The target is 3-oxoacyl-[acyl-carrier-protein] reductase.

Target sequence: MRAAGWGRIVNVISTSVREPIPGIGVSNTTRGAVASWAKTLAGELAPFGITVNNVLPGATRTPRIEQIVAARAQKSGRPLAEMQRAMEAEVPMQRFADPAEIAAAVAFLASPAASYITGVSLPVDGGRLRSL

Starting binder sequence: EISVEYDKDKNELILYIEGEPPIPIPLTPDIPFVVLPFGPDSDKIFVFVEGELHRLPSLEEMEKFVAELIEKYGIQ

The two are predicted to dock like this:
Amino acid sequence: MRAAGWGRIVNVISTSVREPIPGIGVSNTTRGAVASWAKTLAGELAPFGITVNNVLPGATRTPRIEQIVAARAQKSGRPLAEMQRAMEAEVPMQRFADPAEIAAAVAFLASPAASYITGVSLPVDGGRLRSL
Amino acid sequence: EISVEYDKDKNELILYIEGEPPIPIPLTPDIPFVVLPFGPDSDKIFVFVEGELHRLPSLEEMEKFVAELIEKYGIQ
């Protein structure tokens, strides 16, 4: 009746599409809510060959992260370059991601190759998120 | 066969699958954008962001568009 790999829903989760509040990231409550959303839809849509997954980006090299780095440097009285190195050091991979690295994960989950992956929330964060 | 519409009153995407009742996909303020490629060969690749559905001609173009959105909106 339905063909395998018929459709893909991939959701990119962020703390805000607008400017984030310093010190506030994606909460455990928010991660739980979006994970539940994906699990619920994945179960409902699986009979149609439609997968539903989330991508959870980490710190990504964008104008917004540059603004956050600058604001923290100013508040702490630290040089901009020192603050950026300190923030990148909090990531196990020791760097911010490129936007293309996040988009690649989205493209994979949207591709035929991901036909049996559904209902998951995938961190793309250089190892920063320690919990499952 | 499959189409999608945005219902702004309910903040839902409505998925229409031939032979099935419409399927609502609720959106919340915490979900910044959704990629909806339907079918591996489909010209029905949608990206929903900021209340608008954008139609893309291929997964490759969708990937490039998503990278641009991440940079523009500072998603992290």

None of these binders has been made or tested, so every structure and every effect on binding is a prediction.

What happens when the binder takes F38Y in a loop and V66A in its helix? The calculation disfavors the pair, and the starting design remains the parent sequence, the best so far. Y38 rests against target W6, which F38 only grazes. But where V66 packs against target A103 and V106, alanine merely brushes A103. That lost hydrophobic contact is a plausible cost, though the trial cannot separate the two changes.

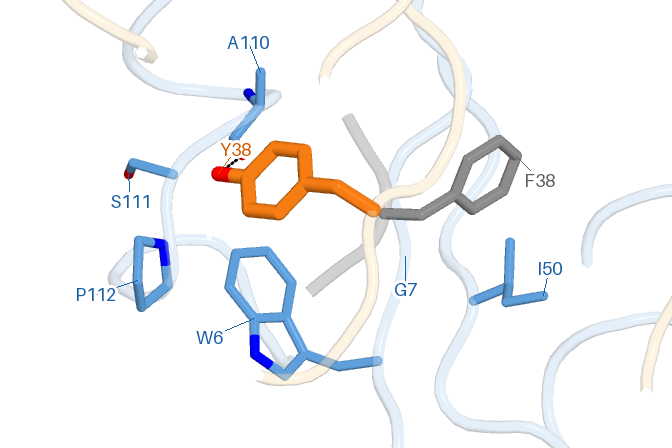
F38Y near target W6, G7 and I50, with the old side chain gray, the new one orange and target residues blue. Dashes in these pictures mark polar contacts in a single prediction; some don't hold up in repeat predictions, and the text doesn't count them.

How does the binder fare with L36Q in its fourth strand and M62I in the helix? This combination is strongly disfavored and is dropped. Binder position 62 contacts target A107 with either side chain. L36, however, packs against target I9, whereas glutamine gives that up and only skims R8. Taking a nonpolar partner away from I9 looks like the more damaging change.

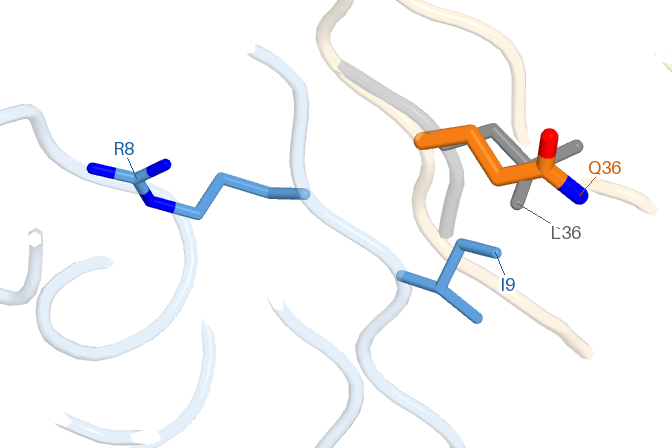
L36Q beside target R8 and I9.

What about E50A in a binder loop, together with I70Q in the helix? The calculation strongly disfavors them, so the parent sequence stands. Binder position 50 has no lasting contact with the target before or after. Q70 keeps the isoleucine's partners, target P99 and I102, and adds P57. A polar amide may sit poorly among these nonpolar residues, although E50A could also matter through the binder's own fold.

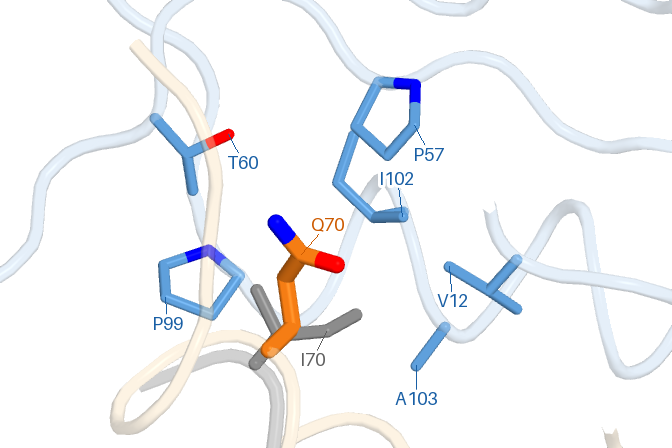
I70Q with target P57, P99 and I102.

Where do E20Q, in a loop, and P32A, in the fourth strand, take the binder? They are favored by the calculation, and both enter the parent sequence. Binder residue 20 lies against target F48 either way. P32 packs on target V12 and I13, while A32 instead forms a backbone hydrogen bond with V12. Nearby, binder D30 gains a backbone bond with target S14, and binder I25 meets target W37. Proline lacks a backbone NH, so replacing it may let the binder and target strands pair further, though neither change is tried alone.

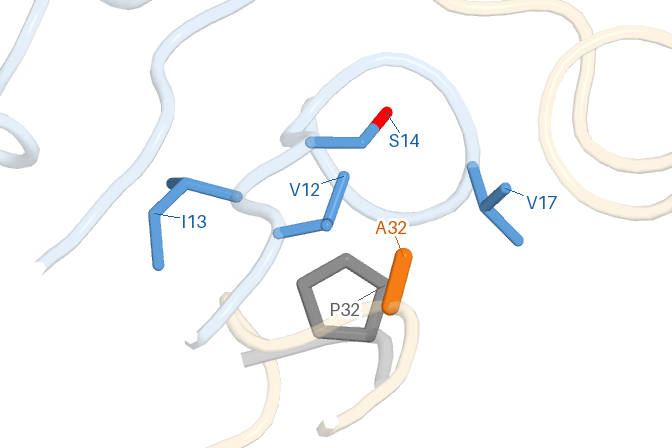
P32A alongside target V12, I13 and S14.

What does L15Y do in the binder's second strand? It is disfavored, and leucine stays. L15 packs against target L45, but tyrosine contacts target I9 instead, and binder F38 loses its contact with target G7. The rigid ring may fit less well than a leucine beside L45.

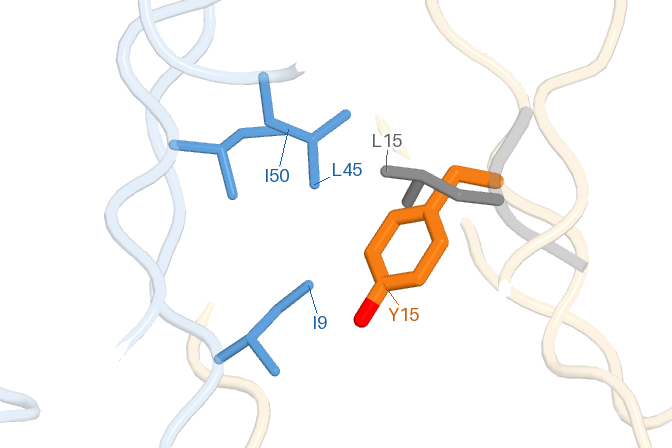
L15Y among target I9, L45 and I50.

How do P37L in the fourth strand and M62H in the helix compare with the parent sequence? The calculation disfavors them, and neither is kept. Binder L37 preserves the backbone hydrogen bond with target R8 but trades the proline's packing on R8 and A110 for packing on W6. H62 lies against target A107, whereas the parent's methionine just grazes A110. These contacts do not reveal which change is responsible.

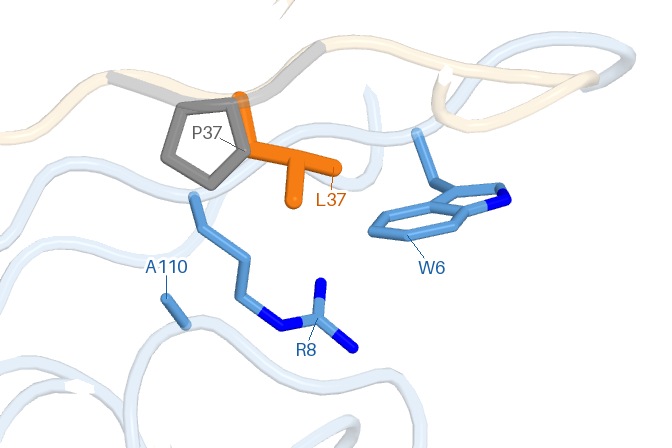
P37L with target W6, R8 and A110.

And if the binder's P37 becomes asparagine? P37N is favored and joins the parent sequence. Like leucine, asparagine keeps the backbone bond with target R8 and packs on W6, but it also hydrogen bonds to the backbone of target A110. Binder L59 now reaches A110 as well, while binder G39 loses its backbone bond with W6. The short polar side chain probably helps by engaging a backbone group that neither proline nor leucine can bond to with its side chain.

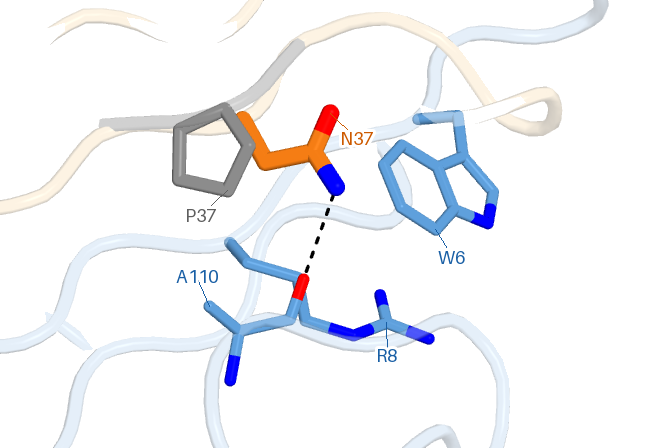
P37N with target W6, R8 and A110.

What follows from S42D in a binder loop? The calculation is indifferent, and the parent sequence is retained. Neither serine nor aspartate makes sustained contact with the target, so the added charge seems to have little to act on.

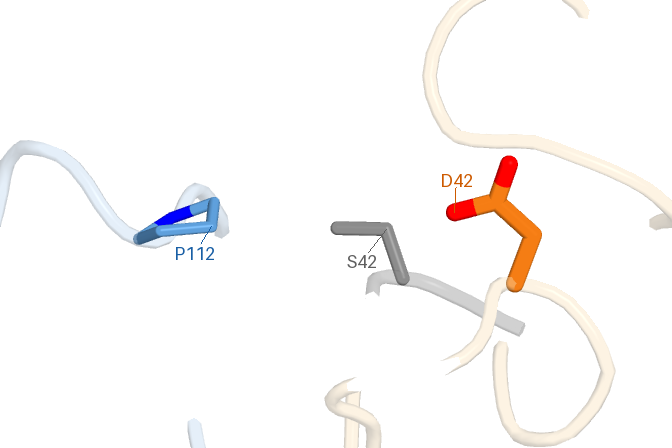
S42D and target P112.

How is I23V received in the binder's third strand? It comes out about even and is not carried forward. The smaller valine still packs against target L45, which may be all this position needs. Elsewhere, binder I17 picks up target I50, and binder P26 loses its backbone hydrogen bond to target W37.

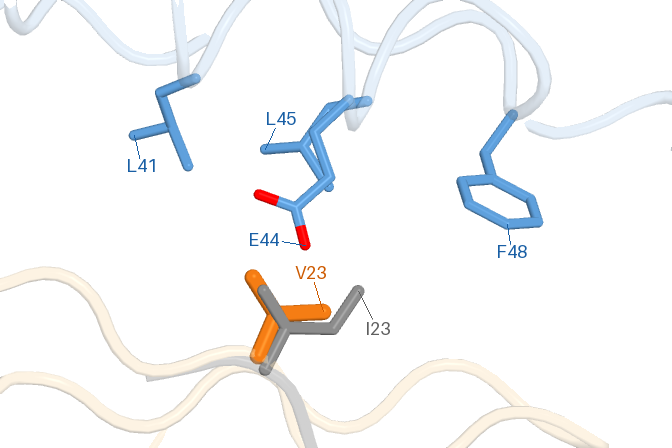
I23V near target L41, L45 and F48.

What comes of making V66F and I70V together in the binder's helix? The pair is disfavored by the calculation and set aside. F66 keeps target A103 and V106 and extends to V12, while V70 still meets target P99 and I102. Binder E71 gains contact with P99, and binder I31 loses target N11. The ring may crowd the neighboring strands, or valine may fill its site less well. Either way, reaching more target residues is no guarantee of a better design.

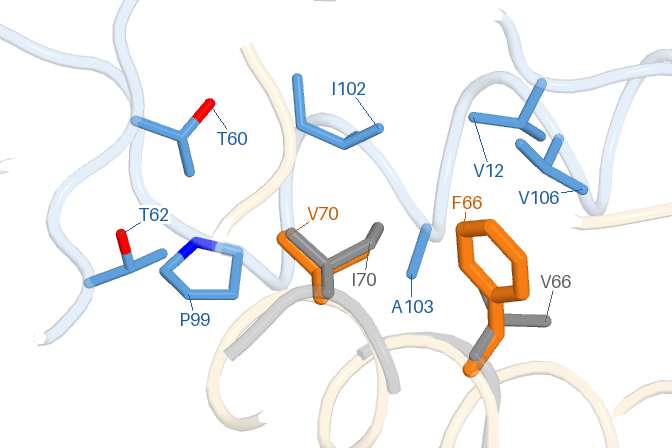
V66F and I70V facing target V12, P99, I102, A103 and V106.

What is the effect of E71K, a charge reversal in the binder's helix? The result is essentially neutral, and glutamate stays. Both side chains only brush target T62, P63 and P99. None of these is charged, which may explain why the sign matters so little.

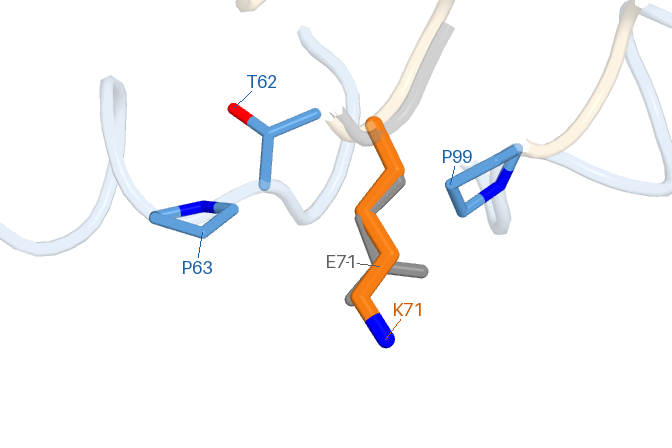
E71K near target T62, P63 and P99.

How does the binder respond to L36R in the fourth strand plus E63Q in the helix? The calculation strongly disfavors this trial, leaving the parent sequence in place. Binder residue 63 packs on target A103 and A107 in both forms. R36 makes a backbone hydrogen bond with target R8 but abandons I9. Further along, binder D30 loses target S14 and T30, and binder I31 loses target W37, although binder F33 gains N11 and W37. The paired strands appear to have shifted.

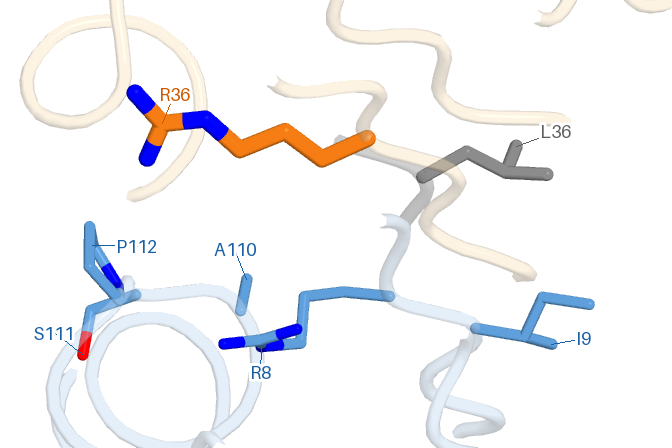
L36R with target R8, I9 and A110.

What does L36R do by itself? It too is strongly disfavored and discarded, so this change alone is enough for a large loss. Arginine hydrogen bonds to the backbones of target R8 and A110, yet again leaves I9. Binder I23 loses target L45, and the bonds from binder P26 to target W37 and from binder D30 to target S14 disappear. Taken with L36Q, this suggests that polar contacts cannot make up for hydrophobic packing at position 36.

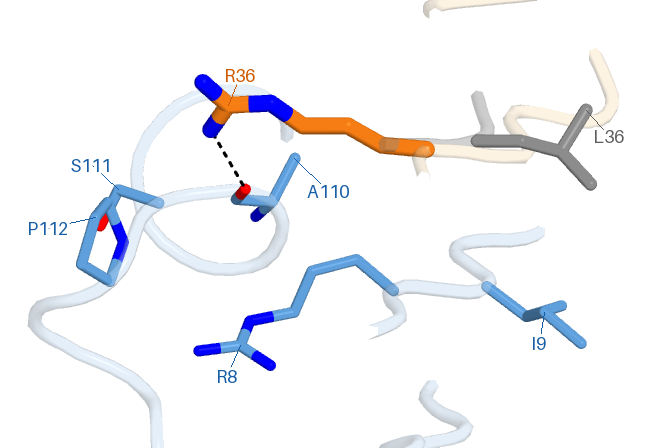
L36R on its own, with target R8, I9 and A110.

Where does L15M, in the binder's second strand, leave things? It is neither favored nor disfavored, so the parent sequence keeps leucine. Methionine holds on to target L45 and also reaches I50. Set beside the tyrosine, this suggests that the position suits an aliphatic side chain able to stay against L45.

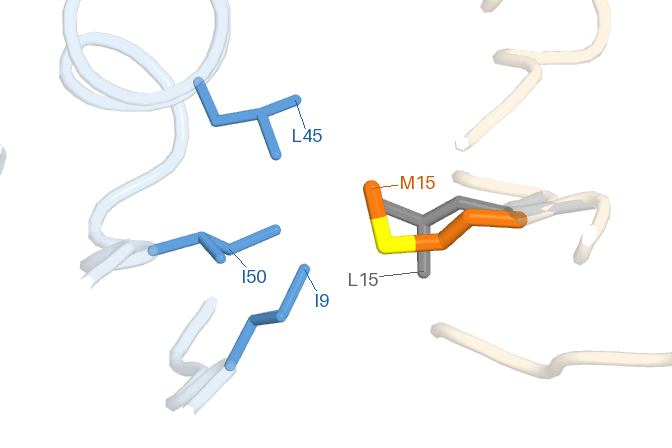
L15M among target I9, L45 and I50.

What about P29L in a binder loop? The calculation sees little difference, and the change is not adopted. Proline has no persistent target contact, whereas L29 packs against target R18 and forms a backbone hydrogen bond to it. The contacts do not explain why this brings no gain.

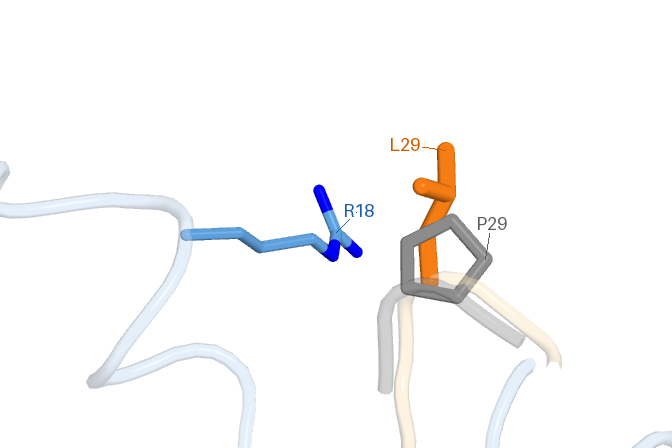
P29L next to target R18.

How does E63Q in the binder's helix fare alone? It is about level with the parent sequence, which is kept. Glutamine packs against target A103 and A107 just as glutamate does, so the charge seems dispensable. This supports L36R as the source of the loss when the two are combined.

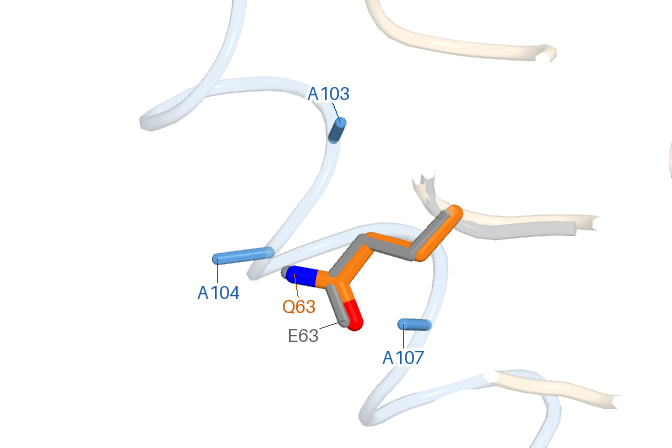
E63Q over target A103, A104 and A107.

What happens with L36F in the binder's fourth strand and F38L in the following loop? The calculation has no clear preference, and the parent sequence stands. F36 maintains the packing on target I9, while L38 gives up target G7 and only grazes W6. Unlike glutamine and arginine, phenylalanine keeps position 36 hydrophobic, which probably explains why it is tolerated, though the two changes could be offsetting each other.

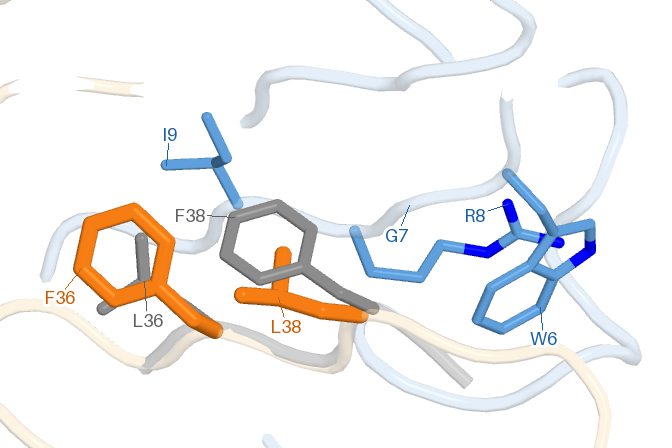
L36F and F38L along target W6, G7, R8 and I9.

The best design overall carries E20Q, P32A and P37N. The calculation strongly favors it over the start, and its interface is predicted with confidence.

Final binder sequence: EISVEYDKDKNELILYIEGQPPIPIPLTPDIAFVVLNFGPDSDKIFVFVEGELHRLPSLEEMEKFVAELIEKYGIQ

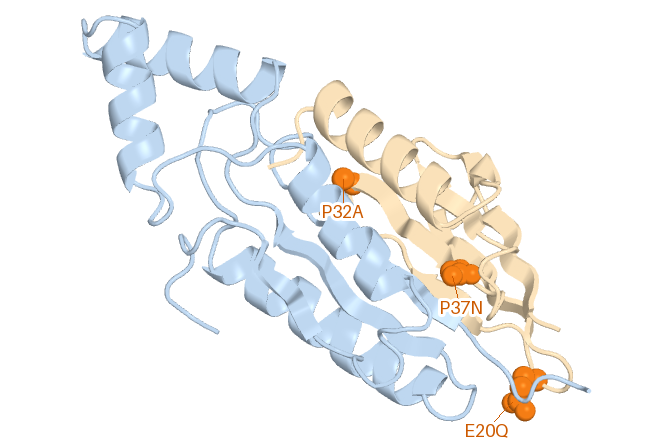
The final complex, with the target pale blue, the binder pale orange and the side chains that differ from the start as orange spheres.

What, then, does this target want from a binder? The predictions favor a strand that pairs with the target's own, through backbone hydrogen bonds from binder A32 and F33 to V12, V35 to V10, and N37 to R8. They favor asparagine over proline at binder position 37, where it can bond to the backbone of target A110, and probably alanine over proline at 32. Position 36 appears to need a hydrophobic side chain against target I9, either leucine or possibly phenylalanine. Arginine there is to be avoided, and probably glutamine too.

On one side of this strand, the predictions favor leucine or methionine over tyrosine at binder position 15, and accept isoleucine or valine at 23, all against target L45. On the other, binder V66 and I70 cover the nonpolar target patch of P99, I102, A103 and V106. Every trial that alters either is disfavored, though always with two changes at once, so keeping these medium-sized hydrophobic residues is the cautious reading. The changes tried singly at binder positions 29, 42, 63 and 71 make little predicted difference.